# Side-chain edits in a minibinder against a sigma-70 family RNA polymerase sigma factor

The starting design was an 80-residue helical minibinder that lay against its target, a sigma-70 family RNA polymerase sigma factor, through helices 1 and 4.

Target: MSAFRQSVEAMIPALRRYARALTRDADAADDLVQDTLVRALRSERLFLGGDVRSWLYTILTNLNKNRRRSLARRPQFTQLTENNPDASGTEAEGRDIERALSTLVEEQRSVLLLVMLEGMSYREVADIQGVPIGTVMSRLARARAHVKASLEGERPALRRVK

Starting binder: MSEEERERIFEKMDRLIKRGYSATKSLAKGNSGNPEKVFEAFREYLYKKLSDEELRENPDDLYENMEIMYELFKRMYKEE

Predicted structure:
């Protein structure tokens, strides 16, 4: 097994974690990781060196965009269920971060997860998303504010500020 | 001047963020540390490493990252 393939295999747990948190759908996440691995192994000659982590997250991000576009063109998959996070009517105060993730727009959720869960730098995320670094910083700032409000169970203009 | 200086400042911020990430990940994976003491220690470290101007432009970004990282790590590592 080549060093490249070993590096790709070592990333599988991280790719799964990211895909599950990003899609909020375990089946979609598993498909996305599998498609990422297939694309990466078939595209080994296109890997020009550098950080295989950033390259794999880039493949996954692009495949997720394609997947979302494909789903938007089909009739609703019958009862492929928008898997409700387990916050559907249950009191899940200990799950505020999961609720916050589900209510972020996807580009903000992706930036938050890549930086804070996967430990990527702002520059690496800019390369992954194909946007200027200032856009990454603004997306992250909005995502942070959204998550902080959810974790505190409060809205701007808090009752304690008056 | 500002493009080269901005890149230097950005690299400094990036290194500090990664340091907070490593500390928070270690805390969440079952180190017996007190989360509040770790967060306070990192905030004091940031005040030592950053100028007043840098702090004003990124006042809570680095510290708030740690709180959110901690919550993410608790959820995502426990579900494995």
């Amino acid at each position: 097994m080549s060093a490249f393939r070993q590096s790709v295999e070592a990333m599988i747990p991280a790719l799964r974690r990211y895909a599950r948190a990003l899609t909020r759908d375990a089946d979609a996440a598993d498909d996305l990781v599998q498609d990422t691995l297939v694309r990466a192994l078939r595209s080994e000659r296109l890997f020009l060196g550098g950080d295989v982590r950033s390259w794999l997250y880039t493949i996954l991000t692009n495949l997720n965009k394609n997947r979302r576009r494909s789903l938007a063109r089909r009739p609703q998959f019958t009862q492929l269920t928008e898997n409700n996070p387990d916050a559907s009517g249950t009191e899940a105060e200990g799950r505020d971060i999961e609720r916050a993730l589900s209510t972020l727009v996807e580009e903000q959720r992706s930036v938050l997860l890549l930086v804070m869960l996967e430990g990527m730098s702002y520059r690496e995320v800019a390369d992954i998303q194909g946007v200027p670094i200032g856009t990454v910083m603004s997306r992250l700032a909005r995502a942070r504010a959204h998550v902080k409000a959810s974790l505190e169970g409060e809205r701007p203009a808090l009752r304690r500020v008056k | 001047m500002s493009e080269e200086e901005r890149e230097r400042i950005f690299e400094k911020m990036d290194r500090l963020i990664k340091r907070g990430y490593s500390a928070t990940k270690s805390l969440a994976k079952g180190n017996s540390g007190n989360p509040e003491k770790v967060f306070e220690a990192f905030r004091e470290y940031l005040y030592k490493k950053l100028s007043d101007e840098e702090l004003r432009e990124n006042p809570d970004d680095l510290y708030e990252n740690m709180e959110i990282m901690y919550e993410l790590f608790k959820r995502m590592y426990k579900e494995e």

Helix 4 covered a hydrophobic patch around target I97, L101, M116 and L117 and reached the basic R144 and K148. Helix 1 ran from target L117 past Y122 to I133 and M137. All structures and binding effects here are model predictions, which experiments might not bear out. Edited positions always belong to the binder.

## Candidate 1

The edits were K to Y at position 18, Y to I at 21 and R to I at 75. K18 had grazed the target, Y21 had covered target M116 to G119 and hydrogen-bonded to the L117 backbone, and R75 had paired with target E98. Predicted binding was reduced. No reliable pose emerged, perhaps because isoleucine can form neither polar link.

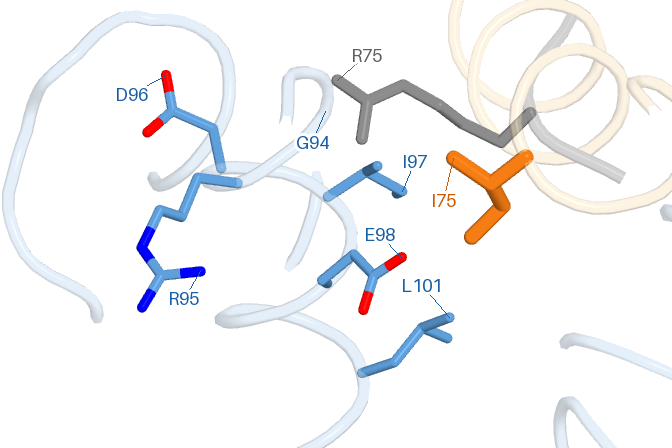
R to I at position 75 near target I97 and E98, with the old side chain gray, the new one orange and target residues blue. Dashes in these pictures mark polar contacts in a single prediction; a bond that most other predictions lack is treated as absent in the text.

## Candidate 2

K became W at position 18, N became Y at 65 and M became Q at 76. K18 was peripheral, N65 had hydrogen-bonded to target R144, and M76 had touched target R17, A21 and L117. This was a far poorer predicted binder, with uncertain placement. Crowding at 65 or added polarity at 76 may have contributed.

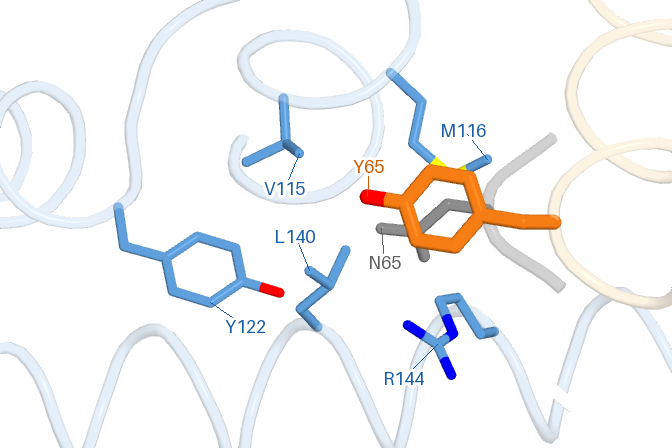
N to Y at position 65, near target M116 and R144.

## Candidate 3

F to I at position 10 accompanied F to K at 73. F10 had rested on target I133 and M137, and F73 on target L117. The predicted effect was strongly negative, and no dependable pose remained. Placing a charge against leucine was a plausible cost.

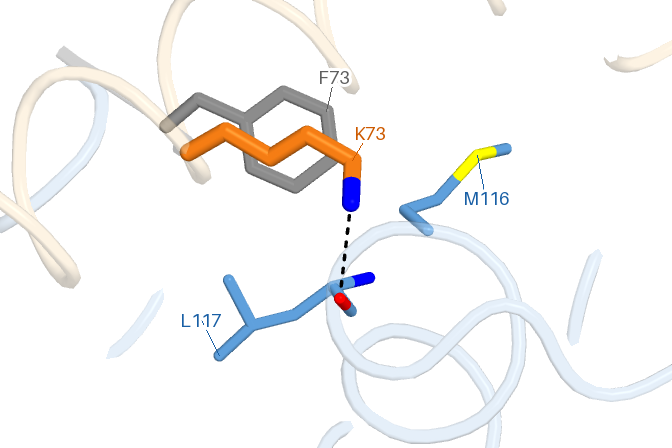
F to K at position 73, beside target M116 and L117.

## Candidate 4

This candidate combined Y to R at position 21, N to D at 65 and R to L at 75, whose partners had included target L117, R144 and E98, respectively. Predicted binding fell. D65 formed a salt bridge with target R144 and L75 met target I97 and E98, but R21 found no lasting partner. The binder shifted and helix 1 lost contacts, suggesting that the tyrosine had anchored it.

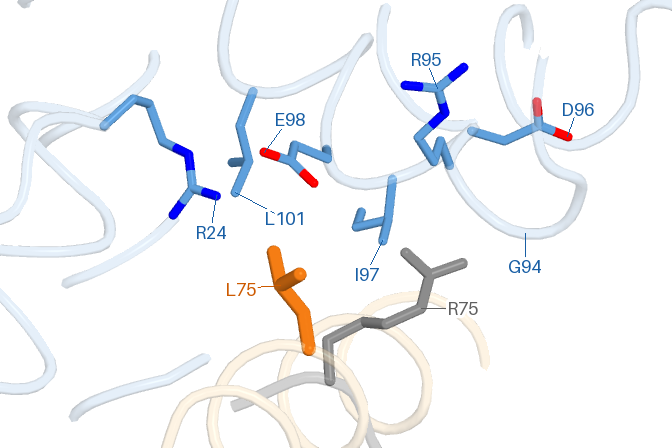
R to L at position 75, near target I97 and E98.

## Candidate 5

F to Y at position 10 and M to V at 69 altered residues lying against target I133 and M137, and M116, respectively. Together they were predicted to diminish binding greatly. The pose was unresolved; an added hydroxyl or a shorter side chain may have suited these nonpolar contacts poorly.

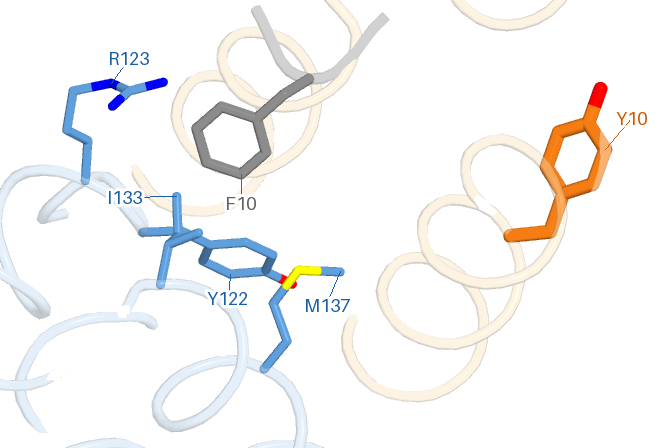
F to Y at position 10, overlaid on the earlier pose near target I133 and M137.

## Candidate 6

F became L at position 10, beside target I133 and M137, and E became D at 64, which had paired with target R144. The result was a poorer predicted binder. L10 kept those neighbors and added target Y122, while D64 switched to target K148. The binder moved and its Y77 left target R17, although the contacts did not clearly explain the decline.

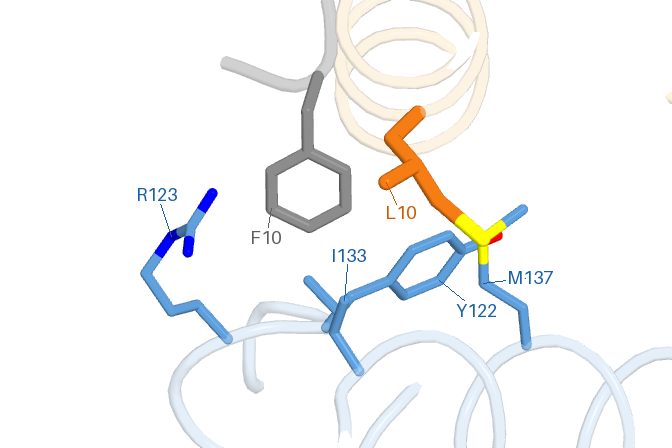
F to L at position 10, among target Y122, I133 and M137.

## Candidate 7

The edits were E to R at position 64, the partner of target R144, and E to D at 71, which had touched target I97. Predicted binding dropped sharply, with no trustworthy pose. Arginine was probably repelled by target R144 and K148, though its effect was not isolated.

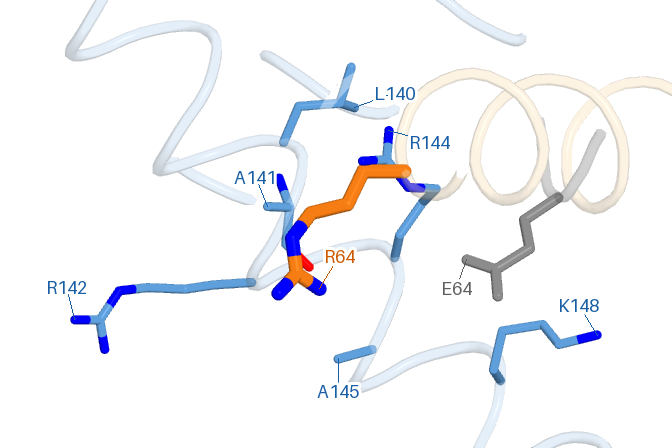
E to R at position 64, overlaid on the earlier pose near target R144 and K148.

## Candidate 8

Y became T at position 21, D became G at 61 and Y became I at 77. The old residues had engaged target M116 to G119, R144 and R17, respectively. The predicted effect was heavily negative. Placement was uncertain, plausibly because aromatic surface and a salt bridge were removed together.

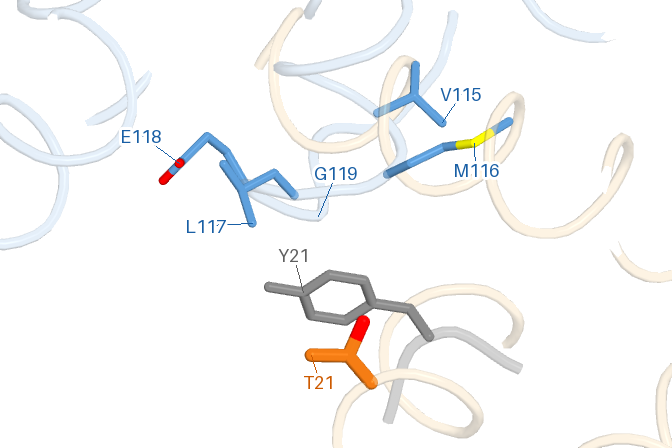
Y to T at position 21, overlaid on the earlier pose beside target M116 to G119.

## Candidate 9

I to S at position 17 came with N to D at 65. I17 had leaned on target Y122, and N65 had touched target M116 and hydrogen-bonded to R144. The pair was predicted to boost binding greatly, and both edits were carried forward in the best design so far.

S17 still touched target Y122, which binder D14 now also lay against. D65 retained target M116 and formed a salt bridge with R144, while binder E64 left that arginine for target K148. Charge pairing at 65 and reduced bulk at 17 could both have helped. The same aspartate had appeared in candidate 4, so it did not guarantee a gain.

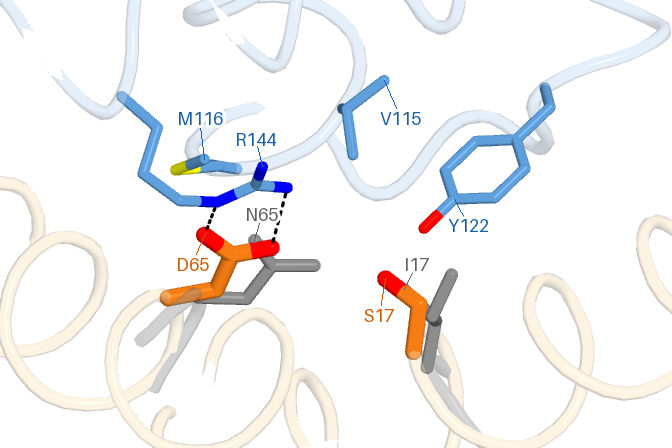
N to D at position 65 and I to S at 17, with target M116, Y122 and R144.

## Candidate 10

The best design so far received F to L at position 10, Y to R at 21 and K to R at 48. F10 had touched target I133, Y21 had covered target M116 to G119, and K48 had no regular partner. Predicted binding was greatly reduced. No pose was reliable, and losing the tyrosine was a likely cause.

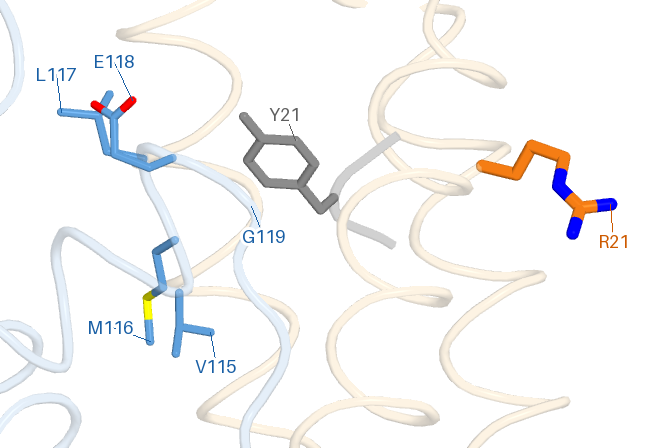
Y to R at position 21, overlaid on the earlier pose beside target M116 to G119.

## Candidate 11

Y to R at position 21 was paired with R to L at 75. The old residues had hydrogen-bonded to the target backbone at L117 and E93, respectively. This was a much poorer predicted binder. L75 lay against target I97 and E98, but R21 held nothing consistently. The pose shifted and binder D14 lost its bond to target Y122, again suggesting a loosened helix 1.

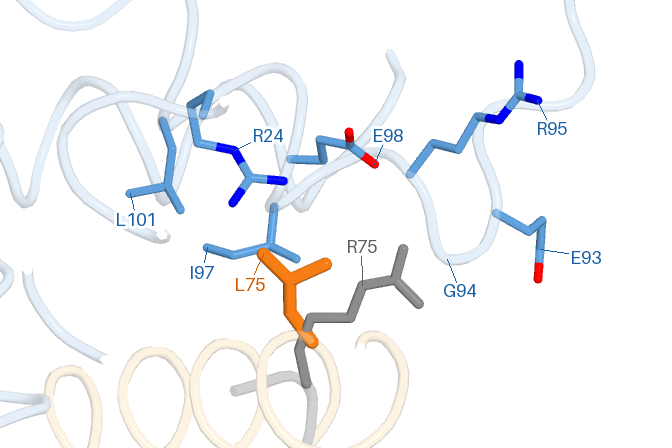
R to L at position 75, near target E93, I97 and E98.

## Candidate 12

Y became V at position 21, D became E at 61 and E became M at 71, replacing contacts with target M116 to G119, R144 and I97, respectively. The combination was predicted to diminish binding substantially. In a shifted pose, V21 reached only target M116 and G119, and E61 merely brushed target R144. M71 added target L151, apparently too little to offset the lost hydrogen bond and salt bridge.

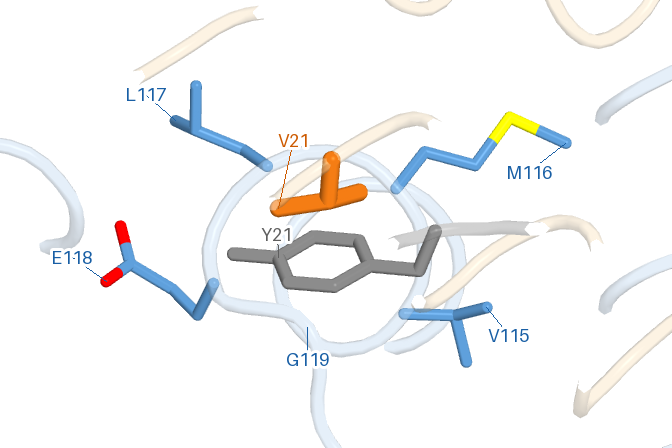
Y to V at position 21, beside target M116 to G119.

## Candidate 13

Y to R at position 21, against target M116 to G119, accompanied S to E at 32, a loop residue without a persistent target contact. The predicted effect was strongly negative. The pose was indeterminate, and the tyrosine's interface role made its loss the likelier cause.

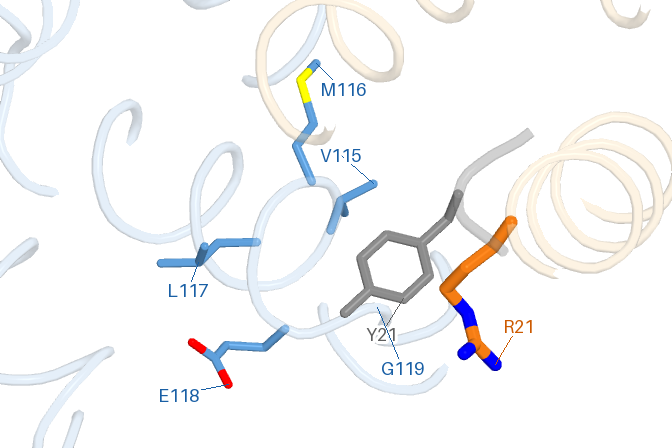
Y to R at position 21, overlaid on the earlier pose near target L117 and E118.

## Candidate 14

F became L at position 10, beside target I133, and Y became R at 21, beside target M116 to G119. Predicted binding fell steeply, without a credible pose. The loss in candidate 10 thus did not require its edit at 48.

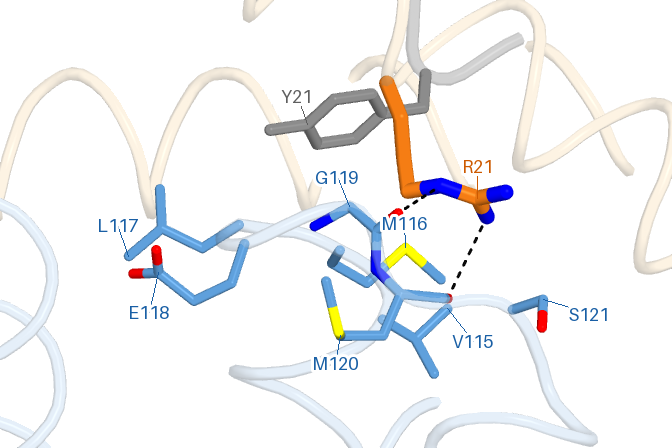
Y to R at position 21, with target M116 to S121.

## Candidate 15

The edits were R to L at position 75, which had contacted target E93 and I97, and M to I at 76, which had touched target R17, A21 and L117. Predicted binding was reduced. L75 met target I97 and E98, I76 no longer reached target A21, and binder Y77 lost its hydrogen bond to target R17. Long, flexible side chains may fit here better.

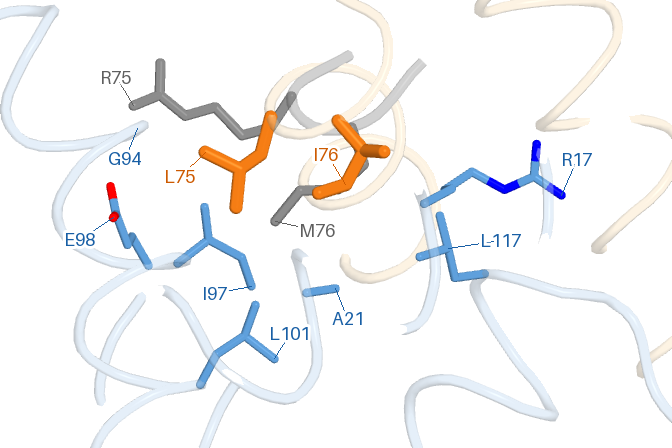
R to L at position 75 and M to I at 76, near target R17, A21, I97 and L117.

## Candidate 16

Y to M at position 21 came with L to W at 72. Y21 had bonded to the target L117 backbone, and L72 had nestled among target I97, L101, M116 and L117. The candidate was a far poorer predicted binder and could not be placed reliably. Methionine lacks the hydroxyl, and tryptophan may have overfilled the patch.

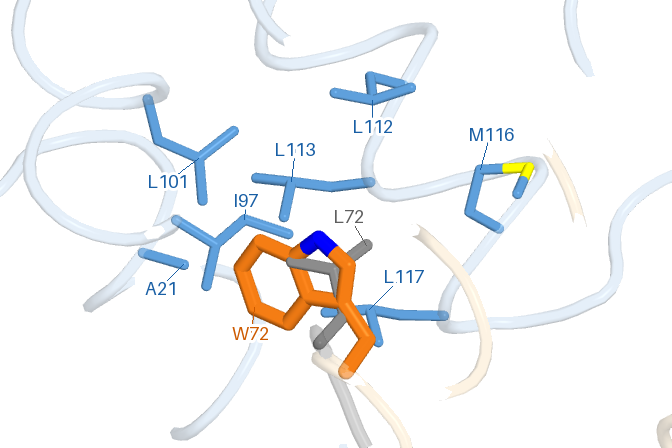
L to W at position 72, among target I97, L101, M116 and L117.

## Candidate 17

D became Y at position 61, previously salt-bridged to target R144, and Y became S at 77, previously against target R17 and L117. The predicted effect was negative. The binder shifted, Y61 offered target R144 a hydrogen bond without charge pairing, and S77 lost contact. Either loss could have mattered.

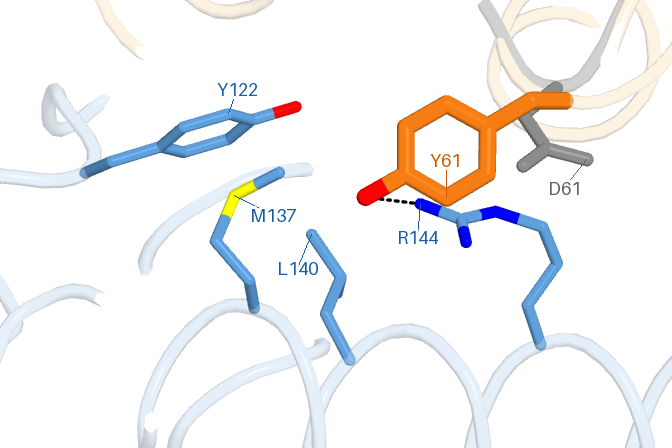
D to Y at position 61, near target M137 and R144.

## Candidate 18

F became L at position 10, R became Q at 19 and E became D at 64. F10 had touched target I133, R19 had no stable partner, and E64 had rested on target K148. Predicted binding was improved, and all three edits were kept. L10 reached target I133 and M137, while D64 touched target R144 and formed a salt bridge with K148.

The edits at 10 and 64 had lowered predicted binding in candidate 6. Their value may therefore have depended on binder S17 and D65, or Q19 may have helped indirectly.

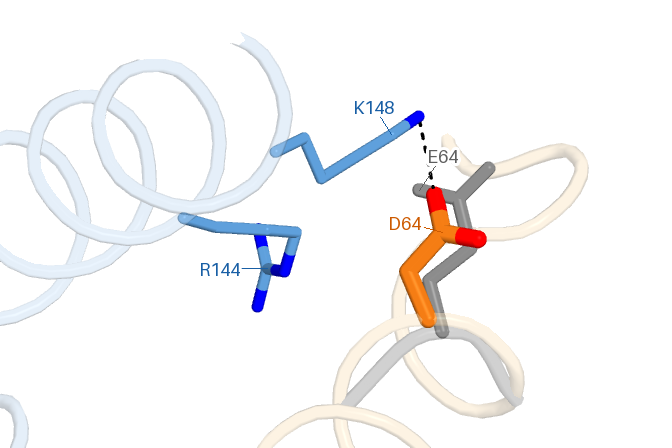
E to D at position 64, with target R144 and K148.

## What the predictions favor

Candidate 18 was the best design overall, with a confidently modelled interface and far better predicted binding than the start. Its retained edits were L10, S17, Q19, D64 and D65.

Final binder: MSEEERERILEKMDRLSKQGYSATKSLAKGNSGNPEKVFEAFREYLYKKLSDEELRENPDDLYDDMEIMYELFKRMYKEE

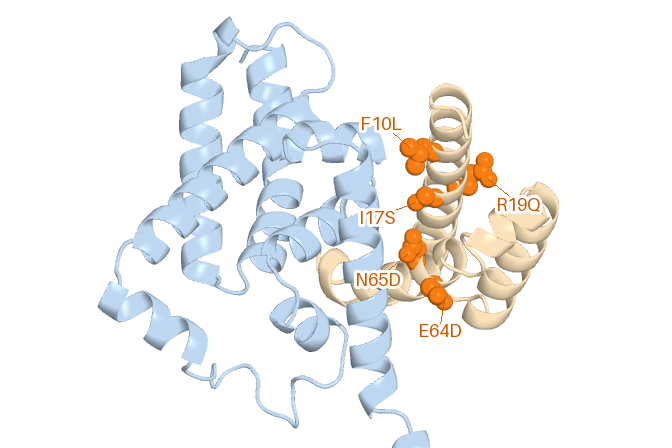
The final complex, with the target pale blue, the binder pale orange and side chains that differ from the start as orange spheres.

Because edits always came in groups, individual preferences remained inferences. The predictions favored tyrosine at binder position 21, covering target M116 to G119 and bonding to the L117 backbone; every candidate replacing it had reduced predicted binding. Binder I68, M69, L72, F73 and M76 supplied the nonpolar surface around target M116 and L117, flanked by R75 near target E98 and Y77 against target R17.

The predictions also favored aspartates at binder positions 61, 64 and 65, facing target R144 and K148, with leucine or phenylalanine at 10 and, in the best designs, D14 and a small S17 against target Y122. They argued against positive charge facing the basic pair, polar or oversized residues on the hydrophobic patch, and removal of either interface tyrosine.